Side-chain replacements in a nanobody against an EthD family reductase

The surface that the nanobody covered on its target, an EthD family reductase from a Chloroflexota bacterium, consisted of a helical stretch, a short loop and an adjoining strand. All structures and binding effects described here were computed, and none was measured.

Target sequence: MVKLVSLMKRKQGLSREDFANWAVKEHSPLGLKFPGVRGYHISVLAPDQPETEFDGVFELWFDDMDSLQKALDSPAGHAARDDAMAHAEKRVHLRTQEHVIKDSH

Starting nanobody: QVQLVESGGGLVQAGGSLRLSCAASGSLSSIIGMGWYRQAPGKQRELVAAIASDGYASYADSVKGRFTISRDNAKNTVYLQMNSLKPGDTAVYYCNLLLRDGVLETNYWGQGTQVTVSS

Structure prediction before any mutation:
Amino acid sequence: MVKLVSLMKRKQGLSREDFANWAVKEHSPLGLKFPGVRGYHISVLAPDQPETEFDGVFELWFDDMDSLQKALDSPAGHAARDDAMAHAEKRVHLRTQEHVIKDSH
Amino acid sequence: QVQLVESGGGLVQAGGSLRLSCAASGSLSSIIGMGWYRQAPGKQRELVAAIASDGYASYADSVKGRFTISRDNAKNTVYLQMNSLKPGDTAVYYCNLLLRDGVLETNYWGQGTQVTVSS
């Protein structure tokens, strides 16, 4: 499997709490509509984590790089990007091959 | 190092039309999207229309059928044709530019242009 790892920094004027609430409750449904998505995890900063370069980590699993790219280019992919652009000042997209050393489940 | 120049706003009567334009210049990496957002007093900034580098266009439901987004790739310019304008379209309209530099994607915003639709 391959994994899209997206890191986002919240825009000016959002608190970390507002960003986390947006990410989990408002942004996540857009990612669930990605064609071919097999898994989707969102991680937000722990409450005691000092201010840092990114506020959230978004992980989406796909069968292969072609499936990942098709999802990004789909209507759902465009909708998710537009929503992210409204709430983040910057983001990083990493297209990764996953190597499972120990499964969390 | 990145500049966005918006134009075409103004005062118009309901039912009228306006055309907004926004030209991007400066140290432009790969443009992956351009668009228009608007903000009325006391409200949050909302998407109006966006166009991706592959030509895919998105619209808010409230403007579908009335507004058309287009771009001139040679000029790095995005346009918003606004027809059948309503008083509810009154807002400051902001140009948005999304650049990719390697794995980093960064948003840029224009200064905004006022659109006022009188009844």

Numbering runs sequentially along each chain, without an antibody scheme, and residues belong to the nanobody unless assigned to the target. CDR2 and framework residues faced the target's helical stretch from Asp73 to Ala86, while CDR3 ran along its strand from Glu89 to Leu94. Each variant was compared with the parent sequence, meaning the best design up to that point.

1. Glutamate went in place of Asp54, a CDR2 residue near the like charge of target Asp73. Predicted binding was essentially unchanged, and the parent stayed. The longer side chain formed a hydrogen bond to target His78, but the unfavorable charge pairing remained.

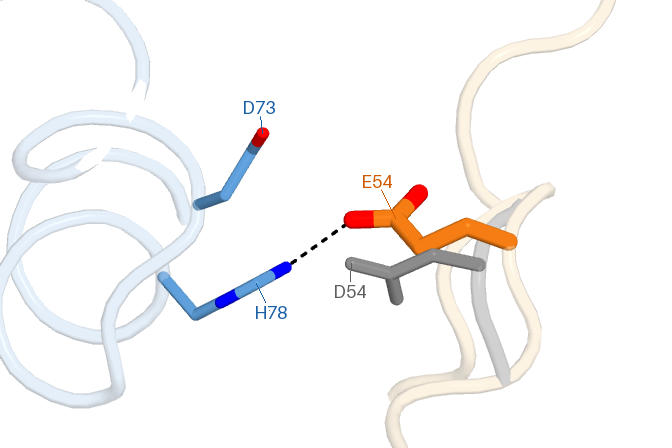
Glutamate in place of Asp54 near target Asp73 and His78, with the old side chain gray, the new one orange and target residues blue. Here and below, any dashes link polar atoms that lie close in one sampled model; a bond that most other predictions lack is treated as absent in the text.

2. Arginine was put in place of CDR3's Glu105, which met target Arg91 through packing, a backbone hydrogen bond and a salt bridge. The variant was predicted to bind far worse, with no reliable placement on the target. Turning an attractive charge pair into a repulsive one was the likely cause.

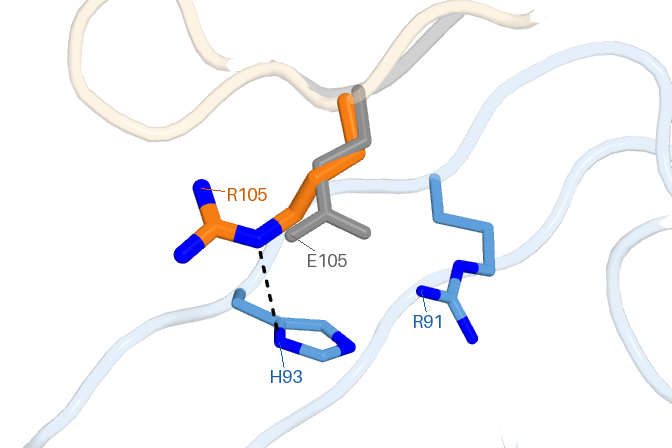
Arginine in place of Glu105, with target Arg91 and His93.

3. This variant had valine in place of Ile32 in CDR1 and proline in place of Asn107 in CDR3. Ile32 had grazed target Arg81, while Asn107 had hydrogen-bonded to the target backbone at Met85, Ala88 and Glu89. The pair came out ahead in the prediction and was carried forward. Val32 packed against target Arg81, and Pro107 lay against target Met85 and Glu89 without the hydrogen bonds. Glu105 stopped packing on target Arg91. Proline may have stiffened the loop, but neither replacement was tested alone.

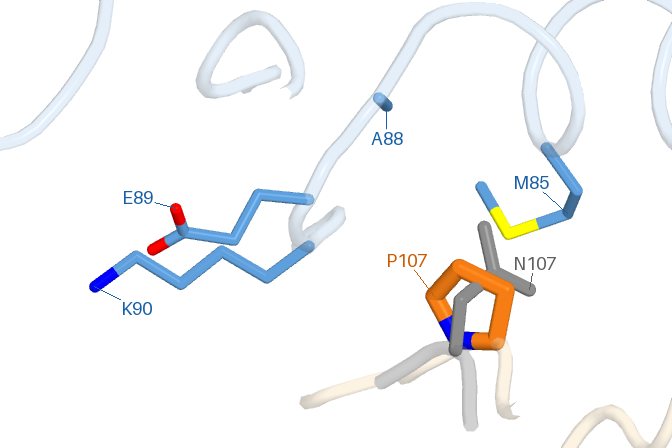
Proline in place of Asn107, with target Met85, Ala88 and Glu89.

4. Tyrosines went in place of Val103 and Pro107. The valine had rested on target Val92 and Leu94 and shared a backbone hydrogen bond with target His93, and the proline had covered target Met85 and Glu89. The combination was expected to reduce affinity sharply and gave no dependable binding geometry. Either ring may have been too bulky.

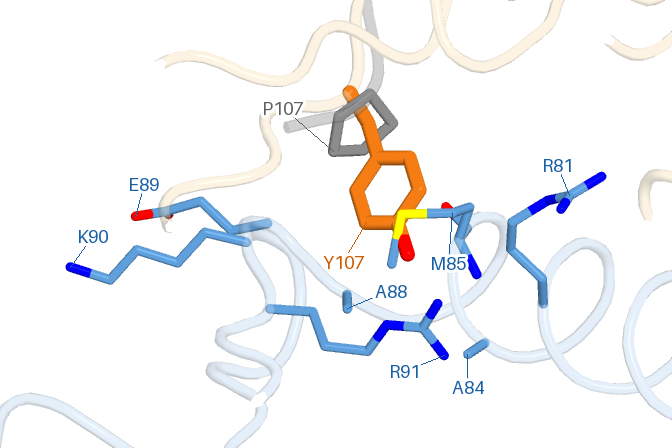
Tyrosine in place of Pro107, laid onto the parent's pose near target Met85 and Glu89.

5. Phenylalanine was tried in place of Leu104, which leaned on target Lys90. This was predicted to impair binding. The ring packed on target Val92 instead, apparently a poor exchange for the contact with lysine's long hydrocarbon stem.

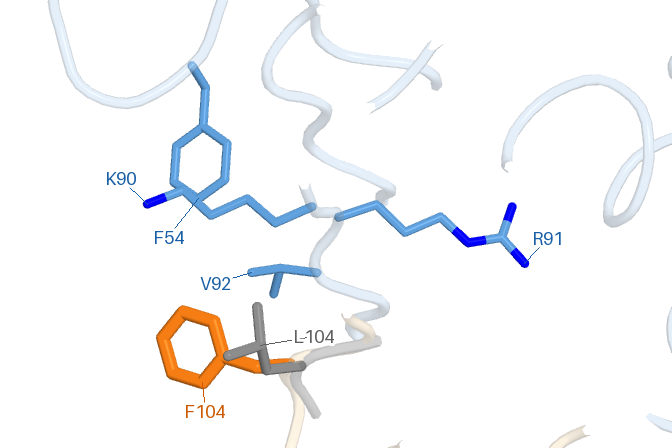
Phenylalanine in place of Leu104, with target Lys90 and Val92.

6. Serine went in place of Thr106, a CDR3 residue that only brushed target Glu89 and Lys90. The variant came out far behind in the prediction, and its position on the target was uncertain. Such slight contacts did not explain the loss, although threonine's branching may have favored an extended backbone.

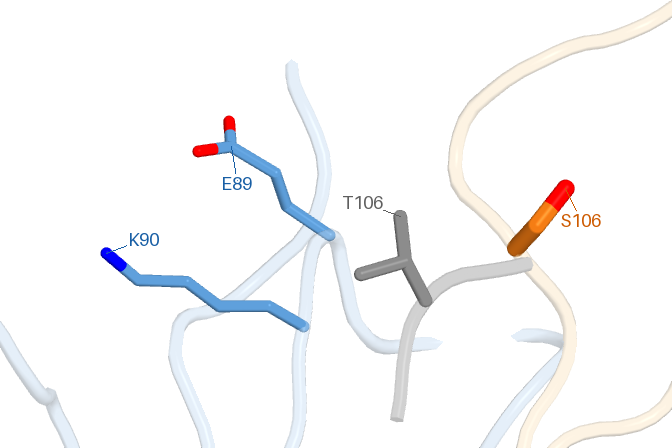
Serine in place of Thr106, laid onto the parent's pose beside target Glu89 and Lys90.

7. Leucine was introduced in place of Ala52 in CDR2, which had scarcely reached target His78 and Arg81. The replacement was predicted to impair binding severely. Leu52 packed on target His78, but Val32 lost target Arg81, Tyr56 lost target Pro75, and Asp54 drew away from target Asp73. The larger side chain probably propped its neighbors off the helix.

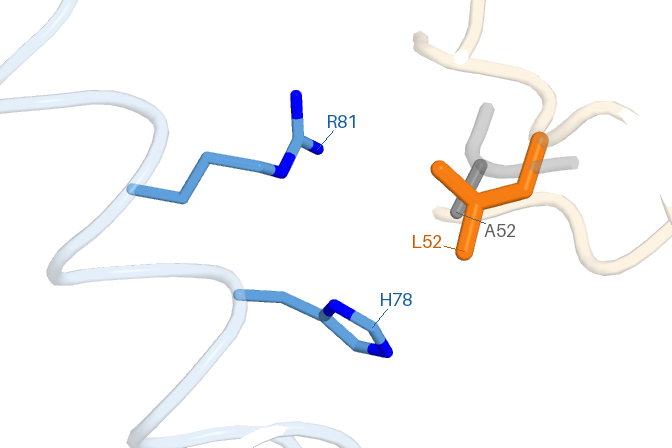
Leucine in place of Ala52, with target His78 and Arg81.

8. Tyrosine in place of Leu98 was combined with leucine in place of Pro107. Both original CDR3 residues had touched target Met85, with Leu98 also against target Arg81 and Pro107 against target Glu89. The variant was predicted to bind much worse, and no credible complex emerged. Crowding around the methionine was a plausible cause, though the two effects could not be separated.

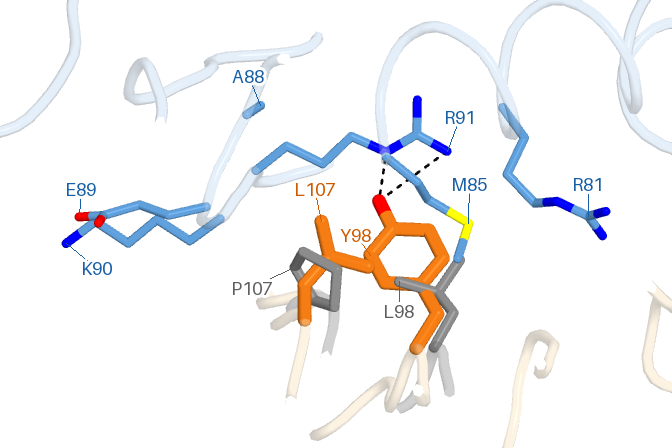
Tyrosine in place of Leu98 and leucine in place of Pro107, with target Arg81, Met85 and Glu89.

9. The next variant carried glycine in place of Ser58 and threonine in place of Val103. The CDR2 serine, initially hydrogen-bonded to target Asp82, by now hardly touched it, while the valine sat on target Val92 and Leu94. The pair was expected to reduce affinity greatly, leaving the binding mode unresolved. A looser CDR2 or a hydroxyl on the nonpolar patch could have contributed.

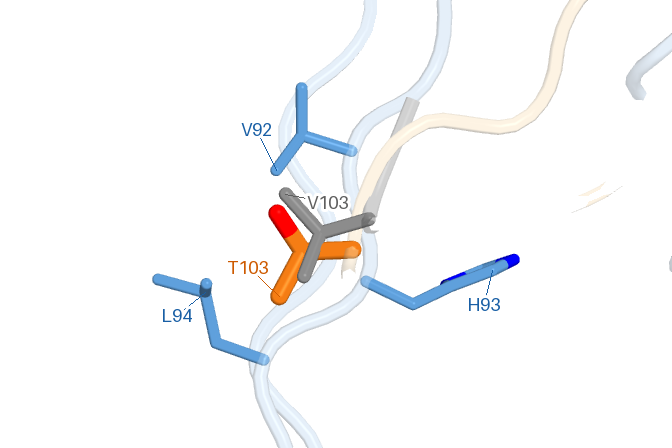
Threonine in place of Val103, with target Val92, His93 and Leu94.

10. Arginine in place of Glu105 was tried on the current parent, where the glutamate still had its salt bridge and backbone hydrogen bond to target Arg91. It again came out far behind in the prediction, without a trustworthy pose. The agreement across two parents supported charge repulsion as the explanation.

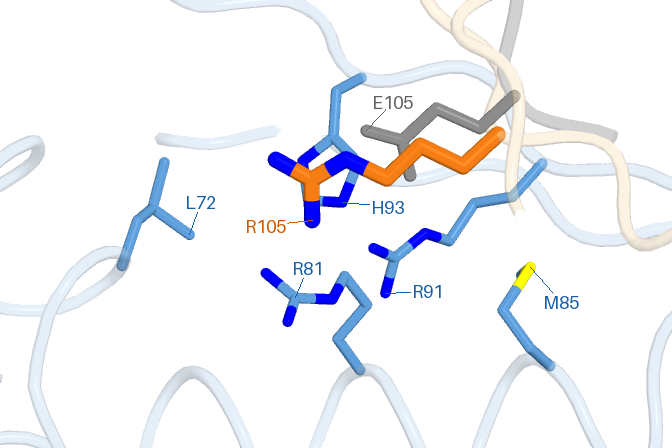
Arginine in place of Glu105, laid onto the parent's pose near target Arg91 and His93.

11. Asparagine went in place of Ser58, which made only marginal contact with target Asp82. This variant was predicted to bind better and became the parent. Asn58 formed a hydrogen bond to the aspartate, presumably because its amide reached farther than the serine hydroxyl.

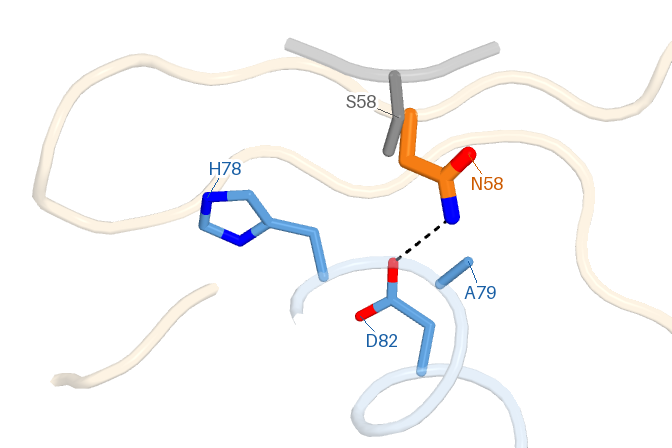
Asparagine in place of Ser58, with target His78 and Asp82.

12. Valine was put in place of Tyr56, whose ring lay across target Pro75 and His78. The change was expected to reduce affinity. Val56 kept only the histidine contact, suggesting that a broad side chain was needed to span both. Asp54 moved away from target Asp73, but any relief did not make up the loss.

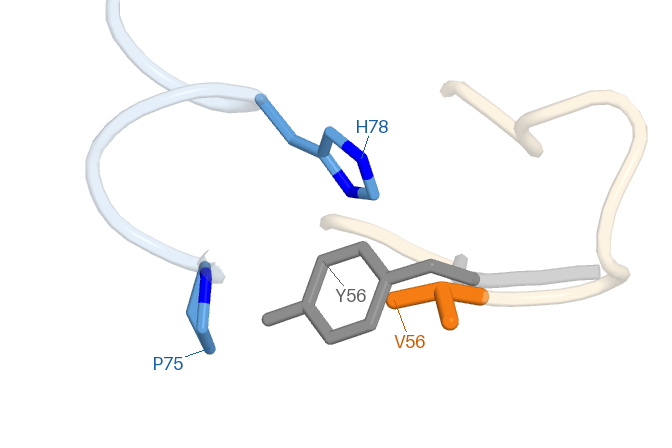
Valine in place of Tyr56, with target Pro75 and His78.

13. Threonine in place of Asn58 was paired with glutamine in place of Pro107, altering the hydrogen-bond donor to target Asp82 and the residue covering target Met85 and Glu89. The variant was predicted to bind far worse and could not be placed with confidence. Threonine's shorter reach or the loss of proline's rigidity may have been responsible.

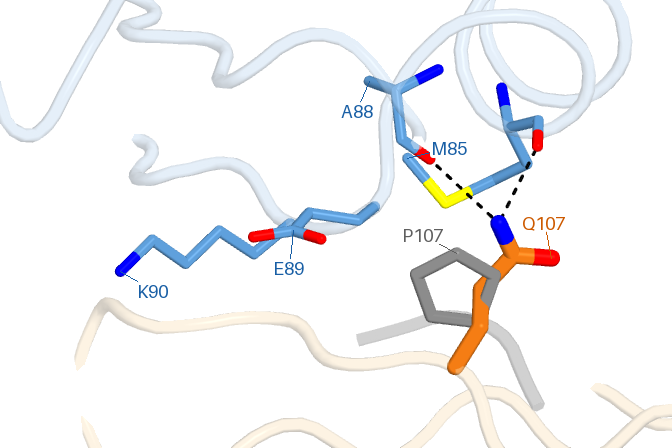
Glutamine in place of Pro107, with target Met85, Ala88 and Glu89.

14. Tyrosine went in place of Asp54, still close to the negative charge of target Asp73. This was predicted to impair binding heavily, and no convincing arrangement was found. Since glutamate had been tolerated, the ring may have fitted poorly or disturbed the CDR2 turn, outweighing any benefit of removing the charge.

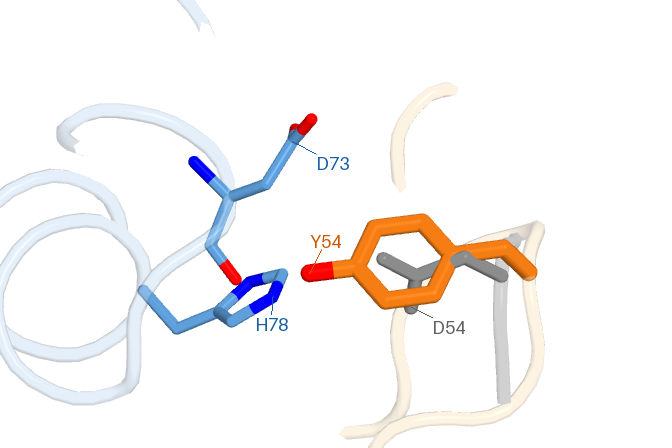
Tyrosine in place of Asp54, laid onto the parent's pose near target Asp73 and His78.

15. Aspartate in place of Val103 accompanied valine in place of Leu104. The original pair had covered target Lys90, Val92 and Leu94, with a backbone hydrogen bond to target His93. The variant came out about level in the prediction and was not adopted. Asp103 merely skimmed the strand, but Val104 packed on both target Lys90 and Val92, and Asp54 left the vicinity of target Asp73. Gains and losses may have cancelled.

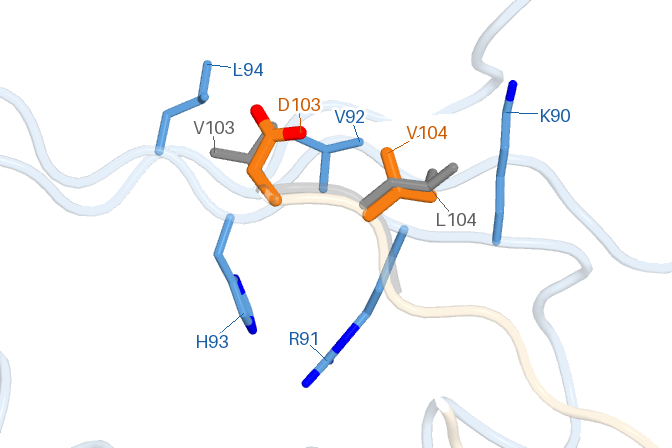
Aspartate in place of Val103 and valine in place of Leu104, along the target strand from Lys90 to Leu94.

16. Arginine was introduced in place of Ala50, a CDR2 residue just within reach of target Asp82. The variant came out behind in the prediction, even though Arg50 packed against the aspartate and formed a salt bridge with it. The contacts did not explain this, but burying a large charged group may have cost more than the bridge returned.

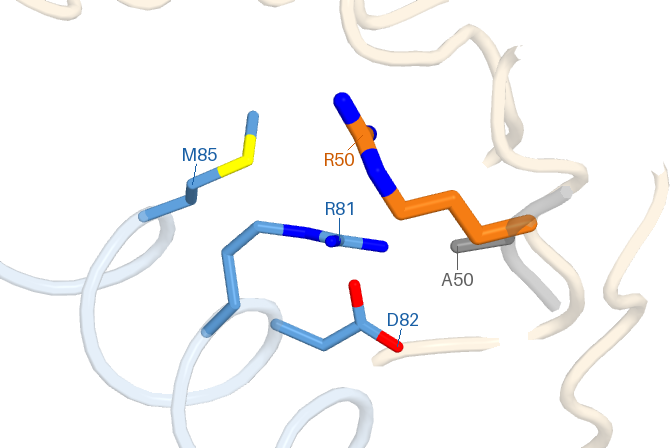
Arginine in place of Ala50, with target Arg81, Asp82 and Met85.

17. Alanine went in place of Leu98, which packed against target Arg81 and Met85. The replacement was expected to enhance affinity and was kept. Ala98 retained only the methionine contact, while Glu105 gained packing on target Met85 and His93 and a hydrogen bond to that histidine. The smaller side chain probably let CDR3 settle closer.

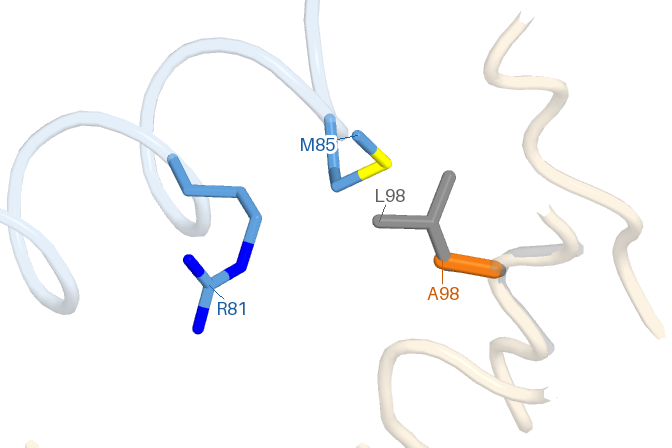
Alanine in place of Leu98, with target Arg81 and Met85.

The best design was variant 17, carrying Val32, Asn58, Ala98 and Pro107. It was predicted to bind far better than the starting nanobody, with a confidently modelled interface.

Final nanobody: QVQLVESGGGLVQAGGSLRLSCAASGSLSSIVGMGWYRQAPGKQRELVAAIASDGYANYADSVKGRFTISRDNAKNTVYLQMNSLKPGDTAVYYCNLALRDGVLETPYWGQGTQVTVSS

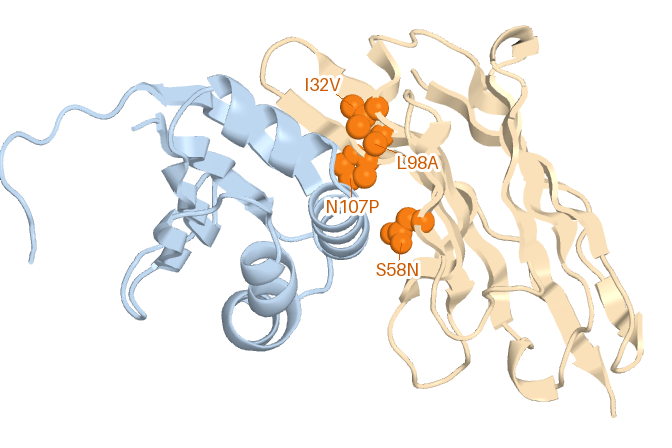
The final complex, with the target pale blue, the nanobody pale orange and side chains that differ from the start as orange spheres.

Along the target's strand, the predictions favored backbone pairing through positions 103 and 105, with glutamate at 105 facing target Arg91 and His93. They also favored aliphatic cover for target Lys90 and Val92, and threonine at 106. Around target Met85 they preferred compact residues: alanine at 98 and proline at 107, the latter adopted only together with Val32 against target Arg81.

On the helix, the predictions favored a broad ring at 56 over target Pro75 and His78, a neutral hydrogen-bond donor at 58 for target Asp82, and small residues at 50 and 52. Framework residues Tyr37, Leu47 and Trp109, never varied, completed the cover of target Asp82, Met85 and Ala86. The changes to avoid were a positive charge at 105, tyrosine at 54, phenylalanine at 104 and added bulk close to the helix, even where it brought a new contact or salt bridge.